Q: The target is a DUF2281 domain-containing protein from Chloroflexota: MAVAQPSVMFYEILDFLASLPTPEQIIAFKPSETLDQRLYYLLDQNQHDALTDEERSELDEFLRMNHFMNMLKIRMREKLAAS

The starting minibinder is: MDKEYEKLLEIVKNYVDEEDAEEIVEEILELDEEYFDFGNIDEMTKKEIDNELIRKLIEINFGGGPKPKSEEERKEYIKSLKEELKFLKKMKNQ

Where do they meet?

A: Mostly along the target's helices, where greasy residues such as Phe10, Leu14 and Phe68 lie alongside polar ones such as Asn46, Asn66 and Arg75. All structures and outcomes here are computed, not measured.

Q: Does swapping the binder's Asp32 to Asn and Arg74 to Phe improve predicted binding, or is it a liability?

A: It improves it, and this design becomes the current lead. Phe74 gives up arginine's hydrogen bond to target His67 but packs against His67, Asn70, Met71 and Ile74, a partly greasy patch that plausibly suits a ring. Asn32 only grazes the target, though neither swap is tested alone.

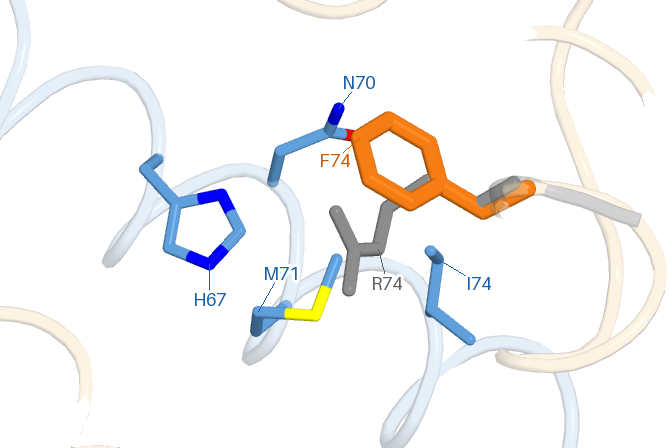
Arg74 to Phe, old side chain gray and new orange, with target His67, Asn70, Met71 and Ile74 in blue. These views use one predicted model apiece and draw its polar contacts as dashes; the text goes by what most predictions agree on, which may be fewer bonds.

Q: Do Val25 to Ala and Lys47 to Tyr give the target a stronger predicted partner than the current lead?

A: No, a weaker one. Tyr47 rests against target Asp49 but cannot keep lysine's salt bridge, and Ala25 loses a faint touch on target Phe68. Either loss could matter.

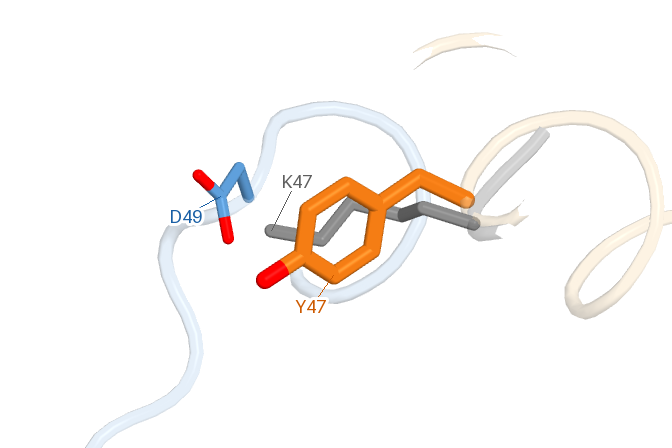
Lys47 to Tyr, beside target Asp49.

Q: With Glu23 to Lys and Ile41 to Val, does the modelled binder hold on as well as before?

A: Yes, even better, and both swaps carry forward. The contacts don't explain it: Lys23 puts a positive charge near target Arg75, and position 41 has no steady contact before or after.

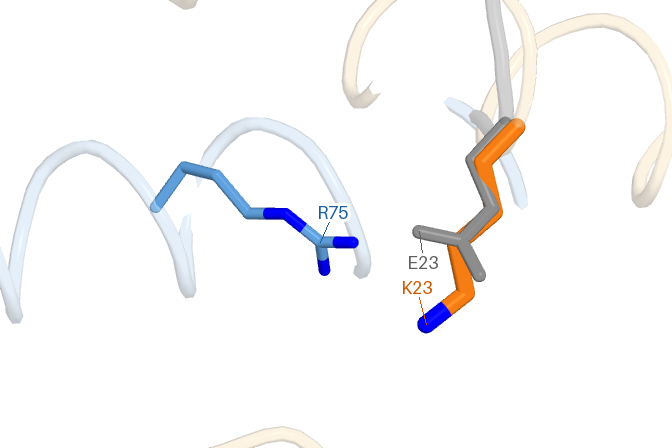
Glu23 to Lys, near target Arg75.

Q: Does Ile60 to Met raise, lower or preserve predicted binding?

A: It preserves it, so the current lead stays. Met60 settles against target Asn70, which isoleucine only brushed, but binder Phe74 loses that same contact, perhaps an even trade.

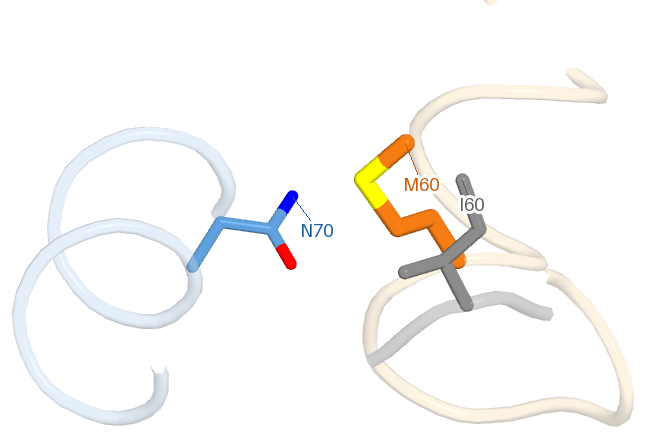
Ile60 to Met, beside target Asn70.

Q: Suppose I introduce Glu33 to Ile and Ile58 to Ser. What happens to predicted binding?

A: It stays put. In a binder loop, Ile33 gains contact with target Leu59 and a backbone hydrogen bond to Asp60, while the smaller Ser58 loosens the packing on target Leu39. These may cancel.

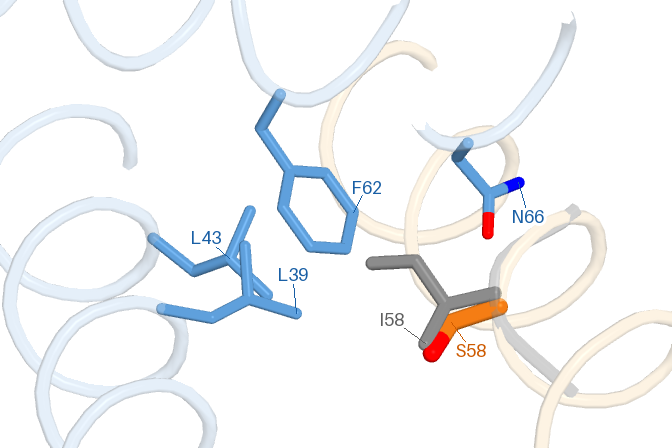
Ile58 to Ser, with target Leu39, Leu43, Phe62 and Asn66.

Q: Would skipping Glu4 to Leu with Arg55 to Glu mean missing a better predicted binder?

A: No, predicted binding declines sharply. Leu4 keeps target Phe10 but loses Pro6, and Glu55 gives up arginine's light touches on target Tyr40 and Gln47. Binder Asp20 also loses its salt bridge to target Arg75. The blame can't be divided.

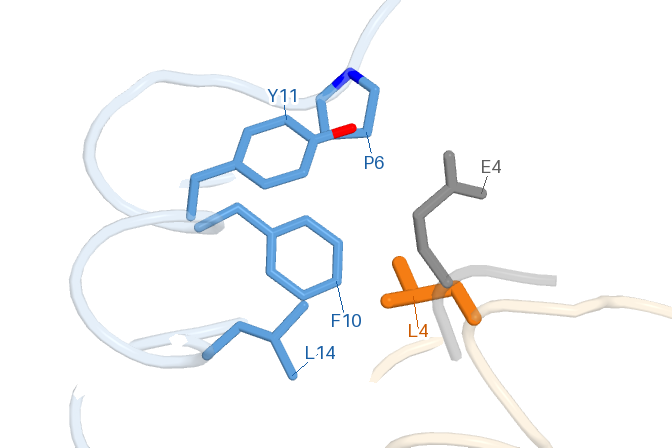
Glu4 to Leu, with target Pro6, Phe10, Tyr11 and Leu14.

Q: Is Tyr5 to Leu alone a predicted gain or a liability?

A: Neither; it's neutral. Leucine still lies against target Phe10, and tyrosine's hydrogen bond to target Glu61 appears dispensable.

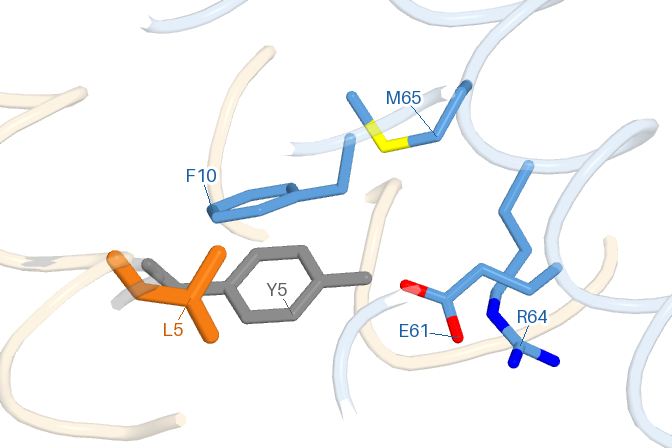
Tyr5 to Leu, with target Phe10 and Glu61.

Q: Does Leu8 to Lys make a stronger partner in the prediction?

A: No, a far weaker one, with no reliable placement on the target. Leu8, in the binder's first helix, nestles against target Leu14 and Phe68, where burying a charge is probably costly.

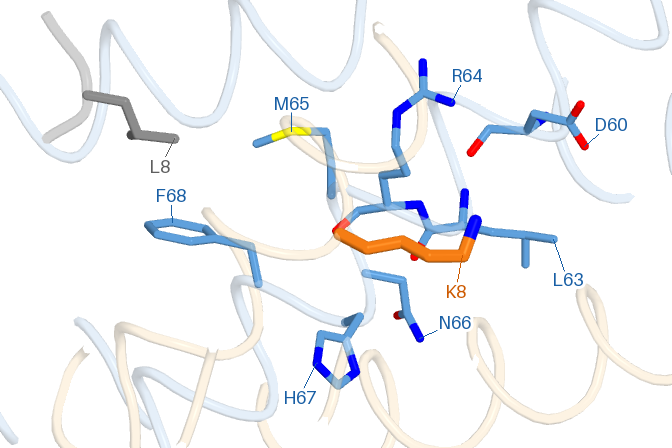
Leu8 to Lys, overlaid on the current lead's pose, with target Arg64, Met65 and Phe68.

Q: Is a design with Glu4 to Arg and Tyr35 to Asp expected to hold on as well?

A: No, less well. Arg4 gains a salt bridge to target Glu61 but, like Leu4, loses Pro6. Asp35 forfeits tyrosine's hydrogen bond to target His67. The new bridge apparently doesn't cover the losses.

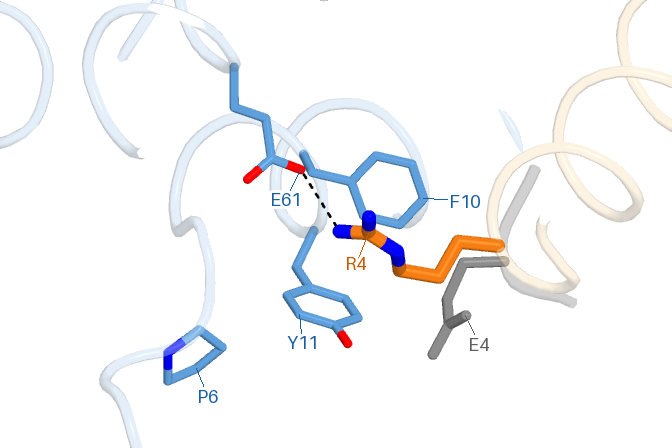
Glu4 to Arg, with target Pro6, Phe10, Tyr11 and Glu61.

Q: Do Leu57 to Ile and Asn61 to Leu raise, lower or preserve modelled binding?

A: They lower it. Ile57 loses a backbone hydrogen bond to target Asn66. Leu61 still touches Asn66 but lacks asparagine's hydrogen bonds to it and to target Lys73. Together they probably leave this polar patch poorly matched.

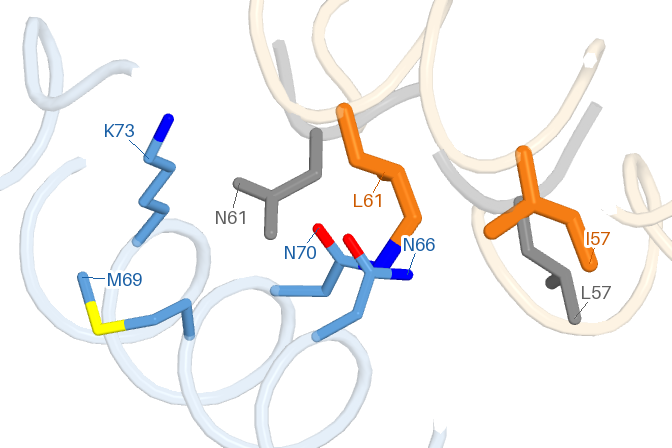
Asn61 to Leu and Leu57 to Ile, with target Asn66, Met69, Asn70 and Lys73.

Q: What happens to predicted binding if I introduce Leu8 to Asn?

A: It falls steeply, and the binder's position becomes uncertain. Asparagine is uncharged and near leucine's size, so taken with Lys8, this suggests target Leu14 and Phe68 need a hydrophobic partner.

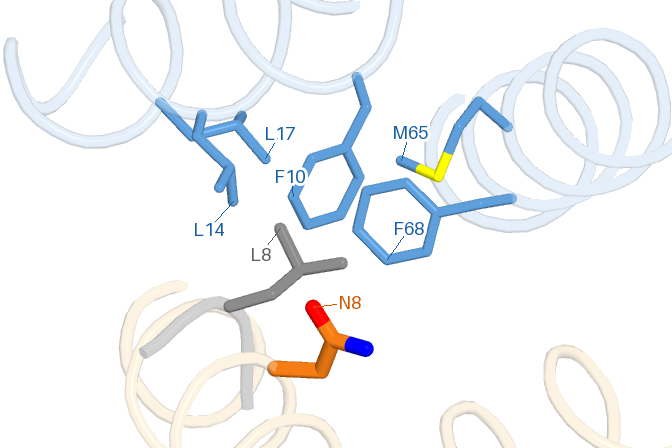
Leu8 to Asn, with target Phe10, Leu14, Leu17 and Phe68.

Q: Would leaving out Asn51 to Gln mean missing a better predicted binder?

A: No, it is predicted to bind far worse, with no trustworthy arrangement. Asn51, in the third helix, hydrogen-bonds to target Asn46 and the backbone of Leu43. Glutamine offers the same amide one carbon farther out, so reach likely matters.

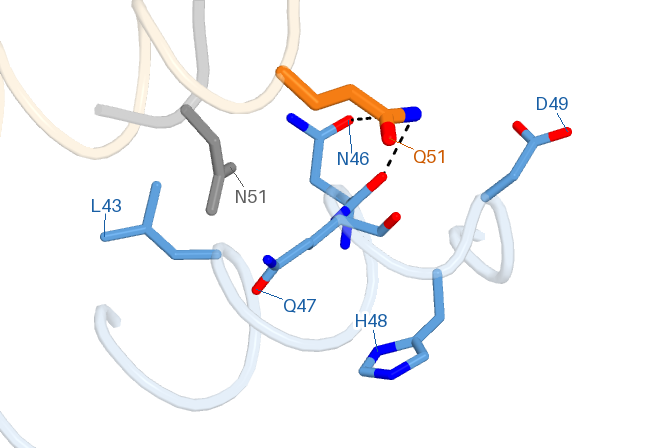
Asn51 to Gln, with target Leu43, Asn46 and Gln47.

Q: Does Ile24 to Tyr help or hurt predicted binding?

A: It hurts greatly, leaving the docking unclear. Ile24, in the second helix, fits against target Phe68, Met71 and Arg75, where a bulky tyrosine may lack room.

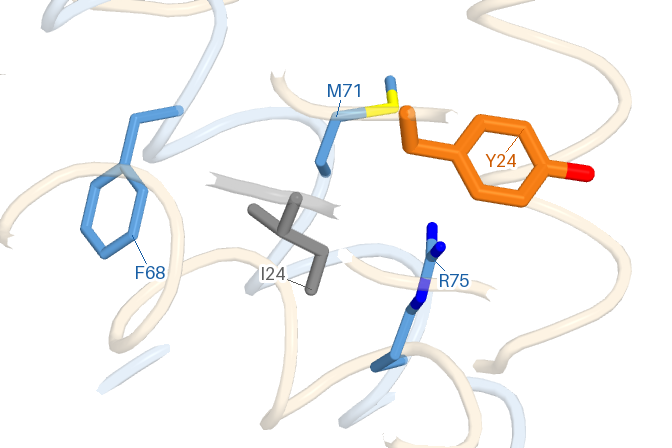
Ile24 to Tyr, overlaid on the current lead's pose, with target Phe68, Met71 and Arg75.

Q: Does Asn61 to Thr give the target a stronger predicted partner?

A: Yes, and it becomes the current lead. Thr61 has fewer hydrogen bonds but keeps one to target Asn66 and a backbone one to Lys73. It adds packing on target Met69, as does neighboring binder Phe62. Threonine may succeed by offering a methyl group while, unlike leucine, retaining a polar group.

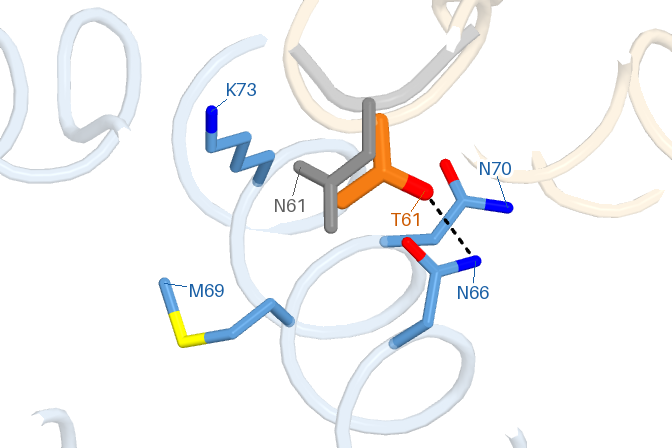
Asn61 to Thr, with target Asn66, Met69, Asn70 and Lys73.

Q: With Glu34 to Asp, is the binder expected to hold on as well?

A: Yes, just as well. Neither acid at this loop position makes steady contact with the target.

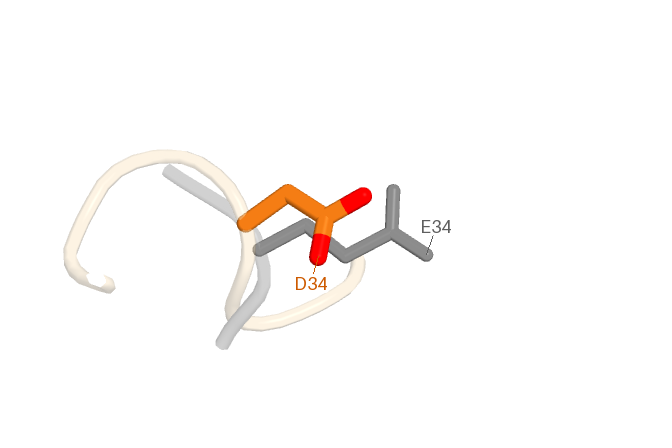
Glu34 to Asp, with no target residue close enough to draw.

Q: Do Lys23 to Glu and Thr61 to Asn raise, lower or preserve predicted binding?

A: They lower it greatly. Asn61 regains its hydrogen bonds, but binder Phe62 loses target Met69. Glu23 hardly reaches target Arg75, and binder Asp20 loses its salt bridge there. Both reversals may contribute.

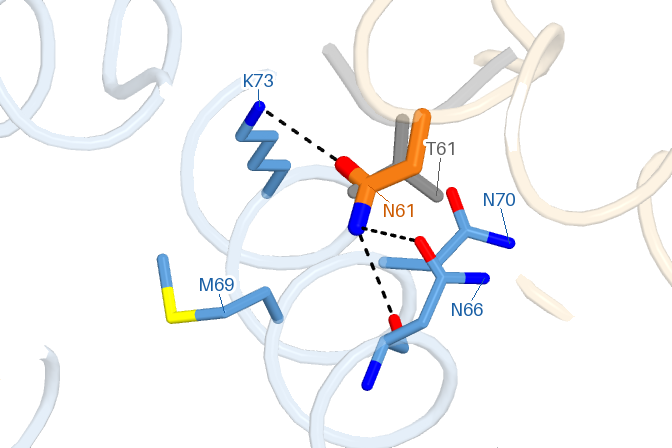
Thr61 to Asn, with target Asn66, Met69, Asn70 and Lys73.

Q: Suppose I introduce Phe62 to Leu. What happens to modelled binding?

A: It drops sharply, and no dependable complex emerges. The binder's ring spans target Met9, Phe29, Pro31, Asn66, Met69 and Lys73. Leucine is also greasy but probably too small to fill that pocket.

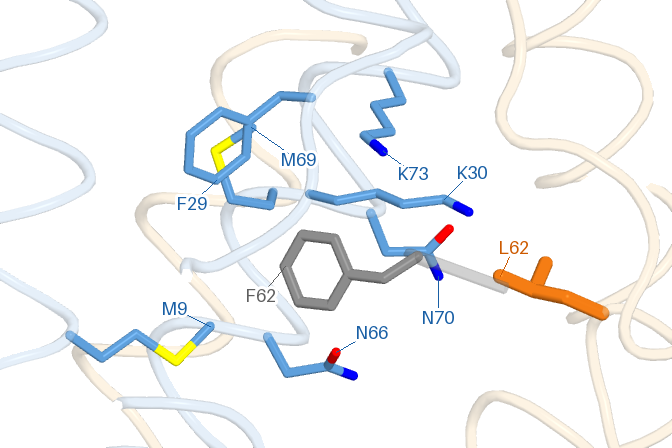
Phe62 to Leu, overlaid on the current lead's pose, with target Met9, Phe29, Asn66 and Met69.

Q: Would skipping Tyr5 to His mean missing a better predicted binder?

A: No, the prediction is about the same. Like leucine, histidine keeps the contact with target Phe10 and does without the bond to Glu61.

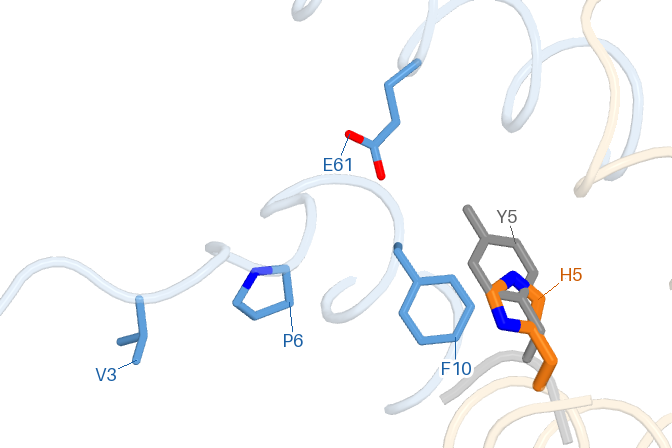
Tyr5 to His, with target Pro6, Phe10 and Glu61.

Q: Which design comes out best?

A: The one carrying Glu23 to Lys, Asp32 to Asn, Ile41 to Val, Asn61 to Thr and Arg74 to Phe. It is predicted, with a confident interface, to bind far better than the start: MDKEYEKLLEIVKNYVDEEDAEKIVEEILELNEEYFDFGNVDEMTKKEIDNELIRKLIEITFGGGPKPKSEEEFKEYIKSLKEELKFLKKMKNQ

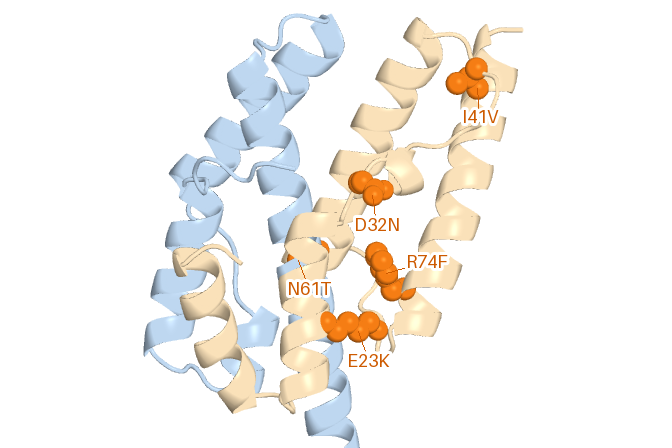
The final complex, target pale blue and binder pale orange, with changed side chains as orange spheres.

Q: What does this target want from a binder?

A: The predictions favor fitted hydrophobic side chains: Leu8 against target Leu14 and Phe68, Ile24 against target Phe68 and Met71, and aromatic Phe62 in the pocket by target Phe29 and Met69. They also favor short polar ones: Asn51 at target Asn46 and Thr61 at target Asn66.

Evidence from paired swaps, which is less certain, supports keeping the binder's Phe74, Lys23, Glu4, Tyr35 and Lys47, and the salt bridge from its Asp20 to target Arg75. Binder positions 5, 34 and 60 tolerate the swaps tried. The predictions argue against polarity at 8, a bulky ring at 24, extra length at 51 and a smaller side chain at 62.